Q: The target is a bacterial DUF615 domain-containing protein, with this sequence: MRDDHGPDDESRQPEELKKSKTMRKKEMLELQKLGERLIDLPASYLKKSGIPGELLEAVLAAKKISTFGARKRQRQYIGAIMREVDPDLIRRTLDEFGQTAMK

The starting binder is a nanobody, with this sequence: EVQLVESGGGLVQPGGSLRLSCAASDYTLSNTIFGWYRQAPGKGREFVAAIGSFGSTAYADSVKGRFTISRDNSKNTVYLQMNSLRAEDTAVYYCAARDVEDLEFQYWGQGTQVTVSS

Backbone model:
Amino acid sequence: MRDDHGPDDESRQPEELKKSKTMRKKEMLELQKLGERLIDLPASYLKKSGIPGELLEAVLAAKKISTFGARKRQRQYIGAIMREVDPDLIRRTLDEFGQTAMK
Amino acid sequence: EVQLVESGGGLVQPGGSLRLSCAASDYTLSNTIFGWYRQAPGKGREFVAAIGSFGSTAYADSVKGRFTISRDNSKNTVYLQMNSLRAEDTAVYYCAARDVEDLEFQYWGQGTQVTVSS
């Protein structure tokens, strides 16, 4: 298992594919959660942050939703958009705002 | 507009736990960010934790892993669970609120004293 060679290569191919699928699922969940966090940033900051326009519009729309069911549907919609977004851009956006807000 | 009242402070030994509560009123569920700040004697007010309208959280490095902020919208209450308390956590703890569109917290409670002493 932590040994050398041979069967590890063949074992790893299925495990690597399985890990990739598992990592993709976790990445999608993380992306949805990142989208939800954007909703709590001020609109003025979001407009200056350089996030994609479709995401920006979806996040701004979410800010206006007060019912639980509609909020859930909008979070899911944001999650779908986030699949096409660079997650590092979103993490940086959140980090930069956090440092500004904490000052 | 937003009204905040803290409770749950007290005297506790090092290593102990306390749970602070903040009763909140007159806020919009989807628009309000809540936070906890603290101020030790002779020091400035410092950030402790915040929780967003969709439940995301942020913590000061000094409290990560020991403190947990949460909110219960059905009770209009924000909580700060404080575990593994240390003497340096001694302070008046303030609940704060802001509209998500504001850059700074504008509404503050009266504060509740937390004292960690052996």
């Amino acid at each position: 298992m932590r040994d050398d060679h041979g069967p590890d290569d063949e074992s790893r191919q299925p495990e690597e594919l399985k890990k990739s699928k598992t990592m993709r699922k976790k990445e999608m969940l993380e992306l949805q959660k990142l989208g939800e966090r954007l909703i709590d940033l001020p609109a003025s900051y979001l407009k200056k942050s350089g996030i994609p326009g479709e995401l920006l519009e979806a996040v701004l729309a979410a800010k206006k939703i007060s019912t639980f069911g509609a909020r859930k549907r909008q979070r899911q919609y944001i999650g779908a958009i986030m699949r096409e977004v660079d997650p590092d851009l979103i993490r940086r956006t959140l980090d930069e705002f956090g440092q500004t807000a904490m000052k | 507009e937003v009204q905040l009242v803290e409770s749950g402070g007290g005297l506790v030994q090092p290593g102990g736990s306390l749970r602070l509560s903040c009763a909140a009123s007159d806020y919009t569920l989807s628009n309000t960010i809540f936070g906890w700040y603290r101020q030790a004697p002779g020091k400035g007010r410092e950030f402790v934790a915040a929780i967003g309208s969709f439940g995301s959280t942020a913590y000061a490095d000094s409290v990560k892993g020991r403190f947990t902020i949460s909110r219960d919208n059905s009770k209009n209450t924000v909580y700060l669970q404080m575990n593994s308390l240390r003497a340096e956590d001694t302070a008046v703890y303030y609940c704060a609120a802001r509209d998500v569109e504001d850059l700074e917290f504008q509404y503050w409670g009266q504060g509740t004293q937390v004292t960690v002493s052996s």

Where do they meet?

A: At a mostly helical site. With each chain numbered sequentially, rather than by an antibody scheme, the nanobody's CDR1 and CDR2 gather around target Asp40, near Ile39, Arg71 and Arg75. CDR3 reaches target Pro42, Lys63 and Phe97, and the framework meets target Met102. All structures and outcomes here are a model's predictions, plausible but unconfirmed by measurement.

Q: What does lysine in place of Ile33, in CDR1, do?

A: It is predicted to impair binding. Ile33 rests against target Asp40, so lysine might seem a natural partner, yet the variant cannot be placed reliably on the target. Perhaps the spot suits a compact, nonpolar side chain better.

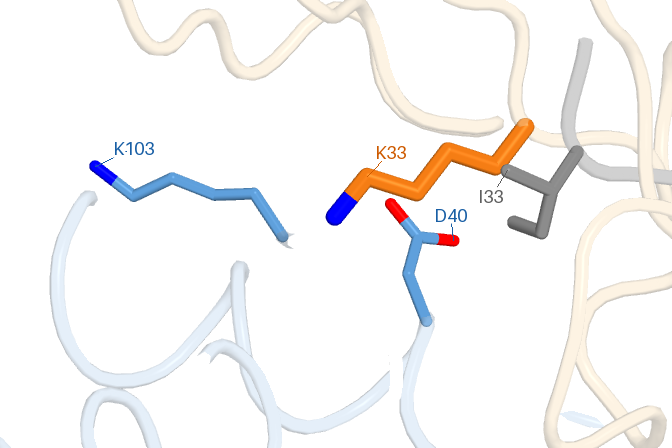
Lysine in place of Ile33, with target Asp40 and Lys103; close-ups show the old side chain in gray, the new in orange and target residues in blue. The close-ups each come from a single predicted structure, whose polar contacts are dashed; the text follows the consensus of the predictions, so the two can differ.

Q: And proline in place of Glu101, in CDR3?

A: Predicted affinity is about unchanged. Glutamate forms a salt bridge with target Lys63 and a hydrogen bond to the backbone of Ala43. Proline gives up both and lies against target Leu41 and Pro42. The binder shifts, losing some contacts and gaining others, which may even out.

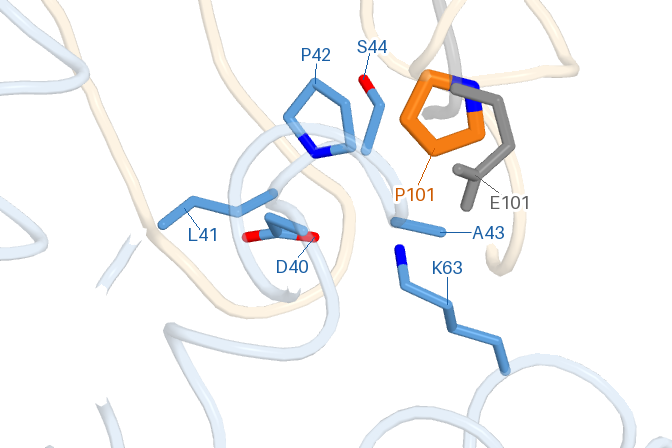
Proline in place of Glu101, with target Leu41, Pro42, Ala43 and Lys63.

Q: What about valine in place of Leu29, in CDR1?

A: It is computed to be neutral. Neither side chain makes lasting contact with the target, so shortening this one probably leaves the interface alone.

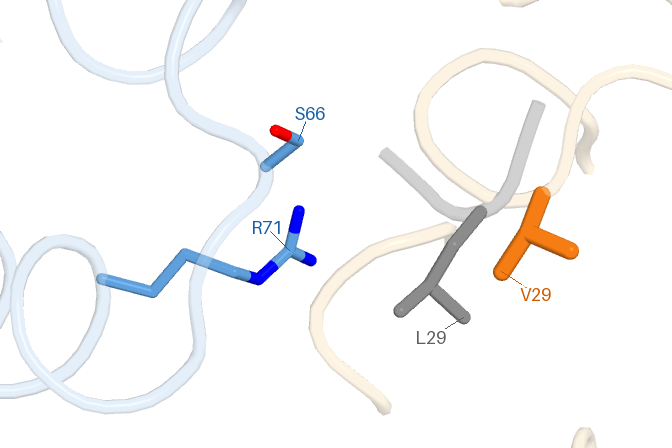
Valine in place of Leu29, with target Ser66 and Arg71.

Q: How does valine fare in place of Leu103, in CDR3?

A: Predicted binding hardly moves. Leucine sits against target Pro42, while the shorter valine only grazes Pro42, Phe97 and Ala101. Leucine's packing apparently contributes little.

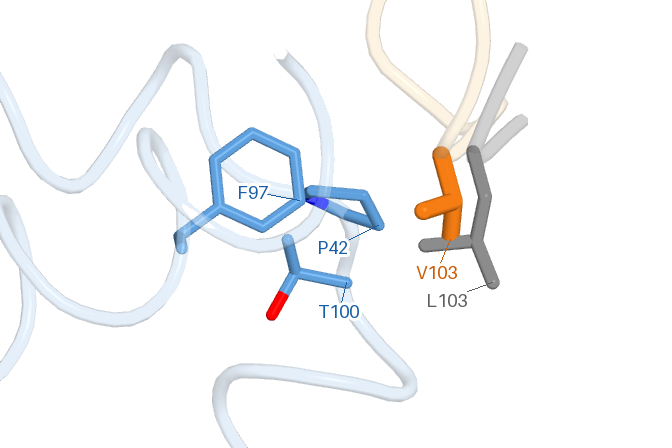
Valine in place of Leu103, with target Pro42 and Phe97.

Q: What follows from lysine in place of Gly52, in CDR2?

A: Predicted affinity falls sharply. Glycine just brushes target Asp40, and with lysine the model finds no dependable binding arrangement. Despite the complementary charge, there may be no room for a long side chain.

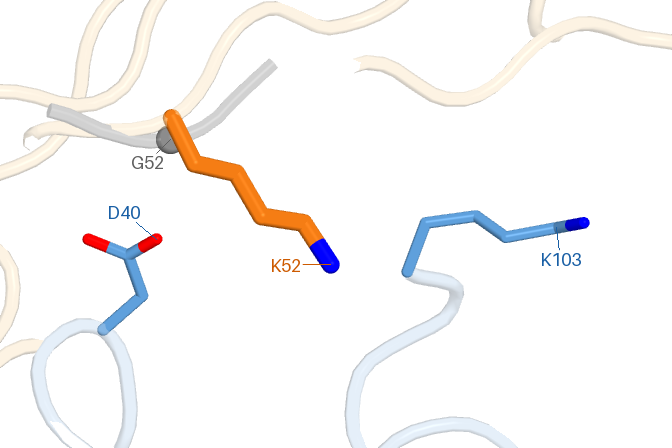
Lysine in place of Gly52, with target Asp40 and Lys103.

Q: And arginine in place of Phe54, also in CDR2?

A: That is computed to be strongly unfavorable. The phenylalanine ring lies against target Ile39, Arg71 and Arg75, whereas the variant has no well-defined position on the target. Losing the ring and bringing positive charge beside two arginines could both contribute.

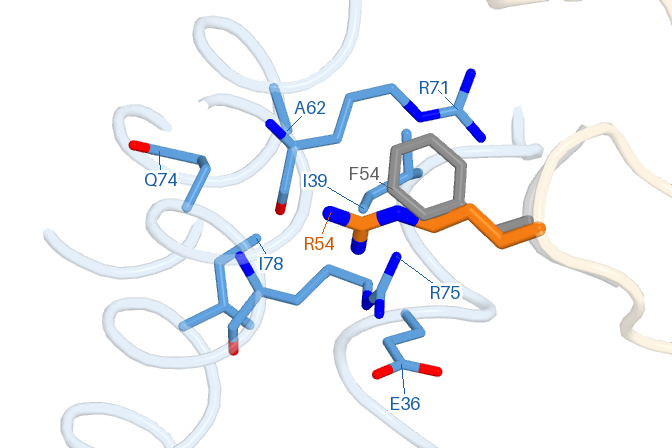
Arginine in place of Phe54, laid onto the earlier design's pose, with target Ile39, Arg71 and Arg75.

Q: What does glutamine in place of Ser56, in CDR2, do?

A: It makes no appreciable difference to predicted binding. Both residues hydrogen-bond to target Asp40, so glutamine seems to do the same job. The starting design is still the running best.

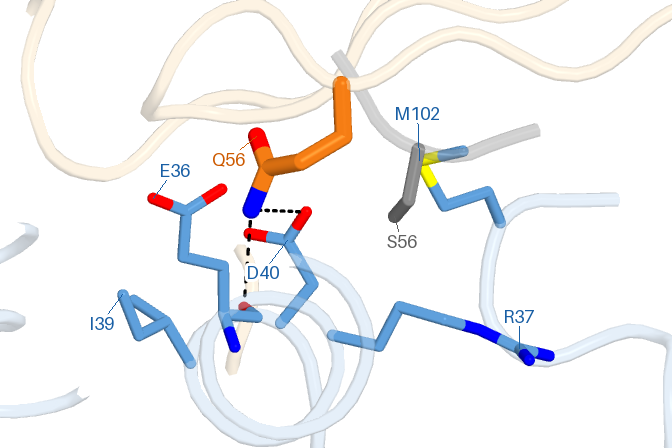
Glutamine in place of Ser56, with target Arg37, Asp40 and Met102.

Q: And tryptophan in place of Ser56?

A: This substitution is predicted to improve binding, and it joins the running best. Tryptophan retains a hydrogen bond to target Asp40 while packing against Arg37, Asp40 and Met102. Its broad ring plausibly covers surface that serine leaves open.

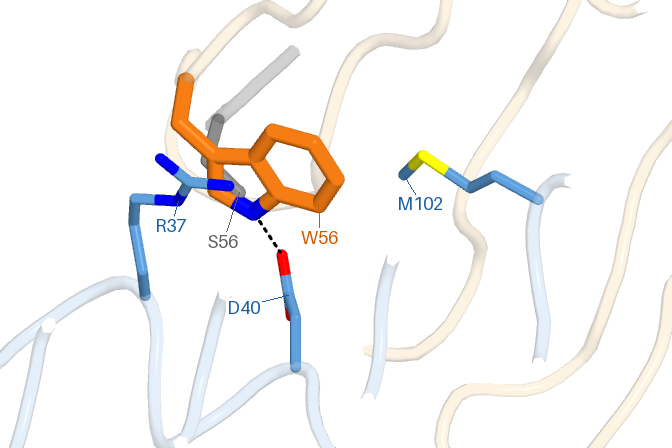
Tryptophan in place of Ser56, with target Arg37, Asp40 and Met102.

Q: With Trp56 present, what about glutamate in place of Leu103?

A: Predicted affinity rises, and glutamate is carried forward. It still lies against target Pro42, but adds a hydrogen bond to Ser44 and a salt bridge with Lys48. Neither leucine nor valine can form these, which likely explains the gain.

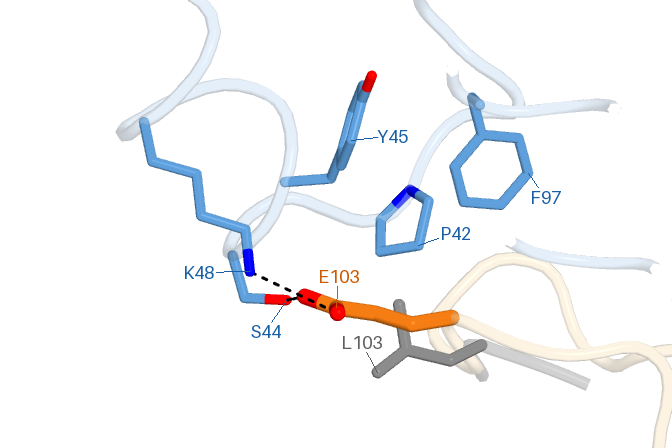
Glutamate in place of Leu103, with target Pro42, Ser44 and Lys48.

Q: What happens with serine back in place of Trp56?

A: Predicted binding stays about level. In this background tryptophan packs against target Arg37 and Asp40 and hydrogen-bonds to Asp40, while serine keeps only the Arg37 contact. The contacts don't explain why so little changes, but tryptophan's advantage may depend on the rest of the design. The running best keeps Trp56.

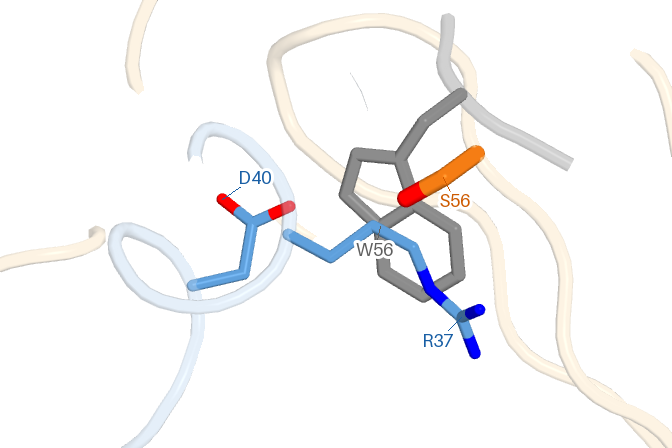
Serine in place of Trp56, with target Arg37 and Asp40.

Q: How does glutamine do in place of Phe54?

A: It is predicted to impair binding severely. In the running best, the ring nestles against target Glu36, Ile39, Asp40 and Arg75. Glutamine offers just a hydrogen bond to Arg75, and binder Glu103 picks up contact with target Phe97. Neither seems to replace the ring's broad packing.

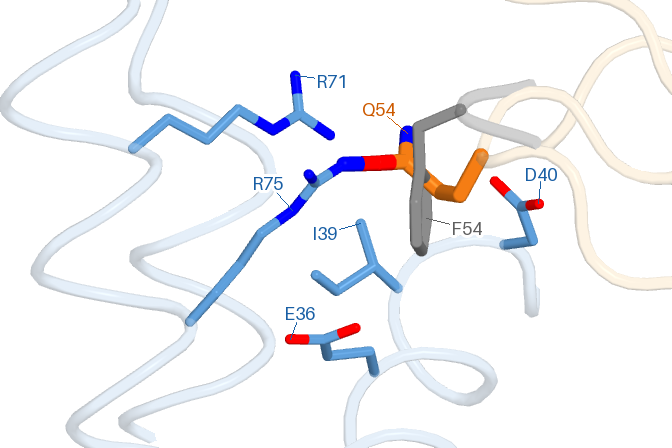
Glutamine in place of Phe54, with target Glu36, Ile39, Asp40 and Arg75.

Q: And tyrosine in place of Phe54?

A: It is computed to be strongly favorable, giving a new running best. Tyrosine packs against target Ile39, Asp40, Arg71 and Arg75, and its backbone hydrogen-bonds to Asp40. The binder also shifts: its Ile33 moves from target Asp40 to Phe97, its Ala50 meets target Met102, and its Tyr37 hydrogen-bonds to that methionine's backbone. Binder Ser53 and Arg98 each lose a hydrogen bond to target Asp40. The added hydroxyl has no evident partner, so the gain may come from this reseating.

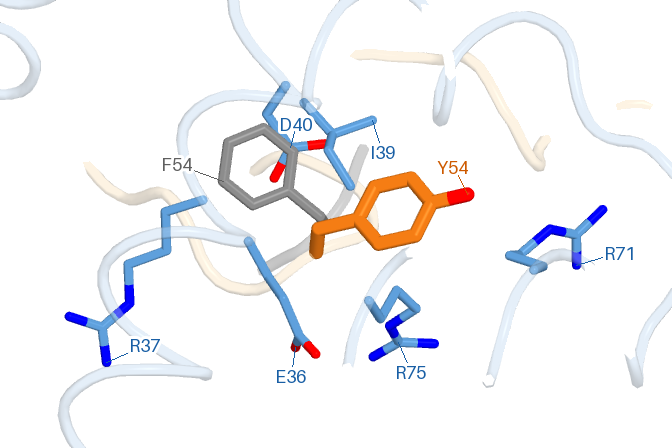
Tyrosine in place of Phe54, the old binder laid onto the new pose, with target Ile39, Asp40, Arg71 and Arg75.

Q: What about methionine in place of Tyr54?

A: Predicted affinity falls steeply. Methionine keeps the backbone hydrogen bond and much of the packing, but trades target Arg71 for Glu36. Binder Ile33 returns to target Asp40, and binder Tyr37 and Ala50 lose target Met102. A flexible hydrophobic chain seems unable to hold the arrangement that tyrosine supports.

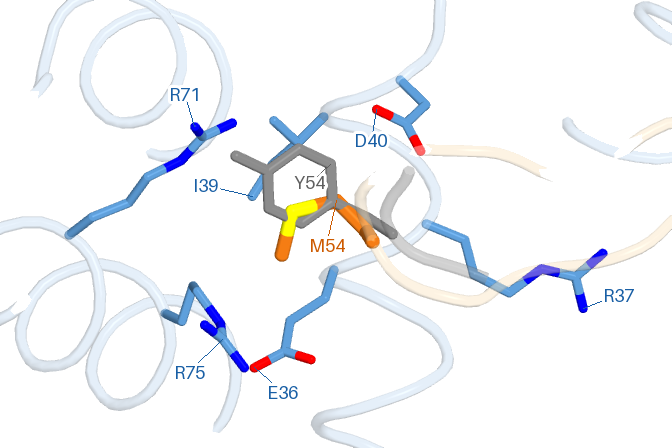
Methionine in place of Tyr54, with target Glu36, Ile39, Asp40, Arg71 and Arg75.

Q: What does aspartate in place of Gly52 do?

A: It is computed to be highly unfavorable. Where glycine lightly touches target Asp40, aspartate leaves the binder's placement uncertain. Like charges may repel, but lysine's result suggests that crowding matters too.

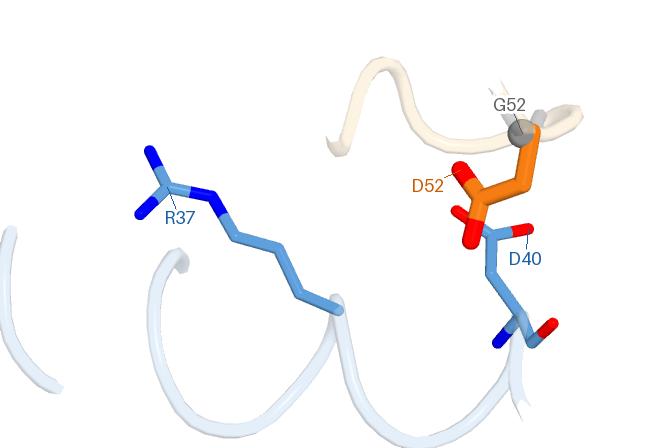
Aspartate in place of Gly52, laid onto the earlier design's pose, with target Arg37 and Asp40.

Q: And glutamate in place of Gly52?

A: Again, predicted affinity falls a long way, and no trustworthy complex emerges. Side chains of either charge fare badly beside target Asp40, suggesting that the loop needs glycine's small size or backbone freedom. Uncharged replacements remain untested.

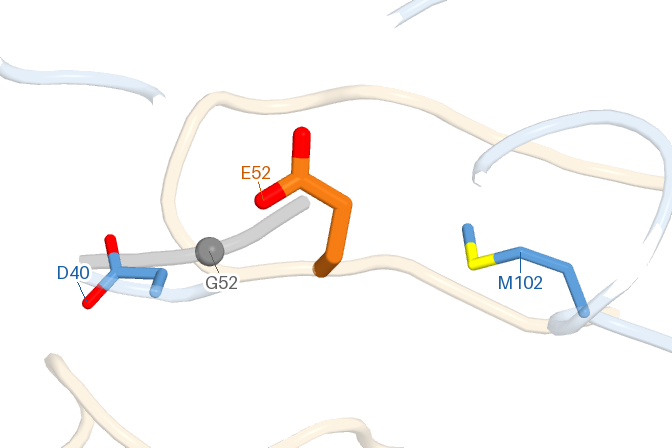
Glutamate in place of Gly52, with target Asp40 and Met102.

Q: How does tyrosine fare in place of Phe105, in CDR3?

A: It is predicted to impair binding greatly. Phenylalanine rests against target Met102, whereas tyrosine contacts target Lys103 instead. Binder Tyr37 and Ala50 also lose Met102, and binder Gly55 loses its backbone hydrogen bond to target Arg37. The hydroxyl may disturb a snug, largely nonpolar fit around the methionine.

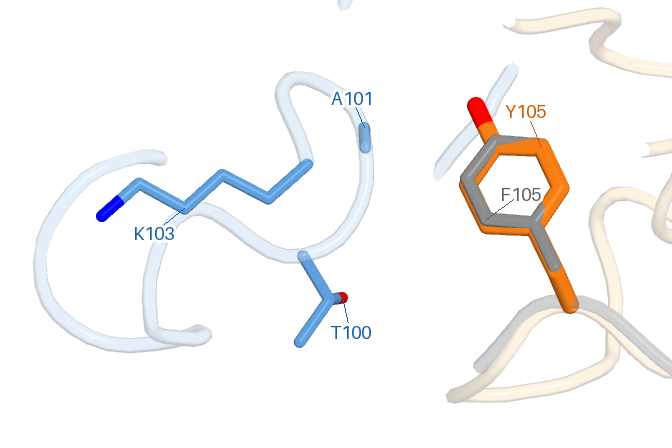
Tyrosine in place of Phe105, the old binder laid onto the new pose, with target Thr100, Ala101 and Lys103.

Q: Which design comes out best overall?

A: The one with tyrosine in place of Phe54, tryptophan in place of Ser56 and glutamate in place of Leu103. Its interface is modelled with confidence, and its predicted binding is far better than the start's. Its sequence is: EVQLVESGGGLVQPGGSLRLSCAASDYTLSNTIFGWYRQAPGKGREFVAAIGSYGWTAYADSVKGRFTISRDNSKNTVYLQMNSLRAEDTAVYYCAARDVEDEEFQYWGQGTQVTVSS

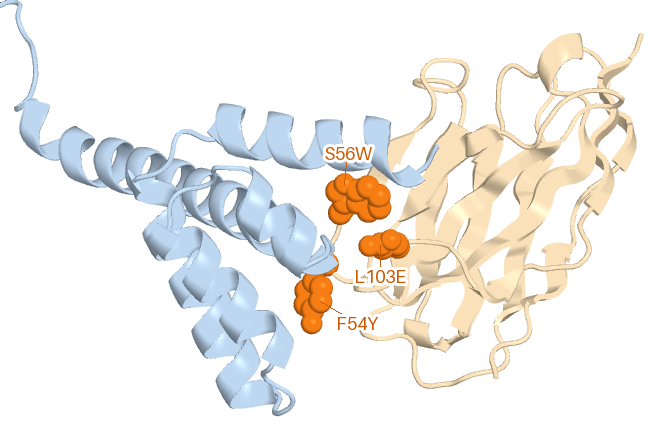
The whole final complex, with the target pale blue, the binder pale orange and the side chains that differ from the start as orange spheres.

Q: So what does this target want from a binder?

A: The predictions favor a CDR2 fitted closely around target Asp40, with backbone hydrogen bonds from binder positions 53 to 56. Position 54 does best with an aromatic ring, especially tyrosine, against target Ile39, Arg71 and Arg75. Tryptophan suits position 56, where it reaches target Leu41, Leu94, Phe97 and Met102 in the final model, though serine does about as well in one background.

A second patch surrounds target Met102, with binder Phe47, Ala50 and Phe105 supplying nonpolar packing and Tyr37 a hydrogen bond. Nearby, binder Ile33 meets target Phe97.

CDR3 is more tolerant around target Pro42. Glutamate is favored at binder position 103, although its salt bridge with target Lys48 is not a steady feature of the final model. Binder Glu101 pairs with target Lys63, but proline there does about as well in the starting design.

The predictions argue against lysine at binder position 33, charged side chains at 52, arginine, glutamine or methionine at 54, and tyrosine at 105. Above all, they favor preserving the close fit around target Asp40 and Met102.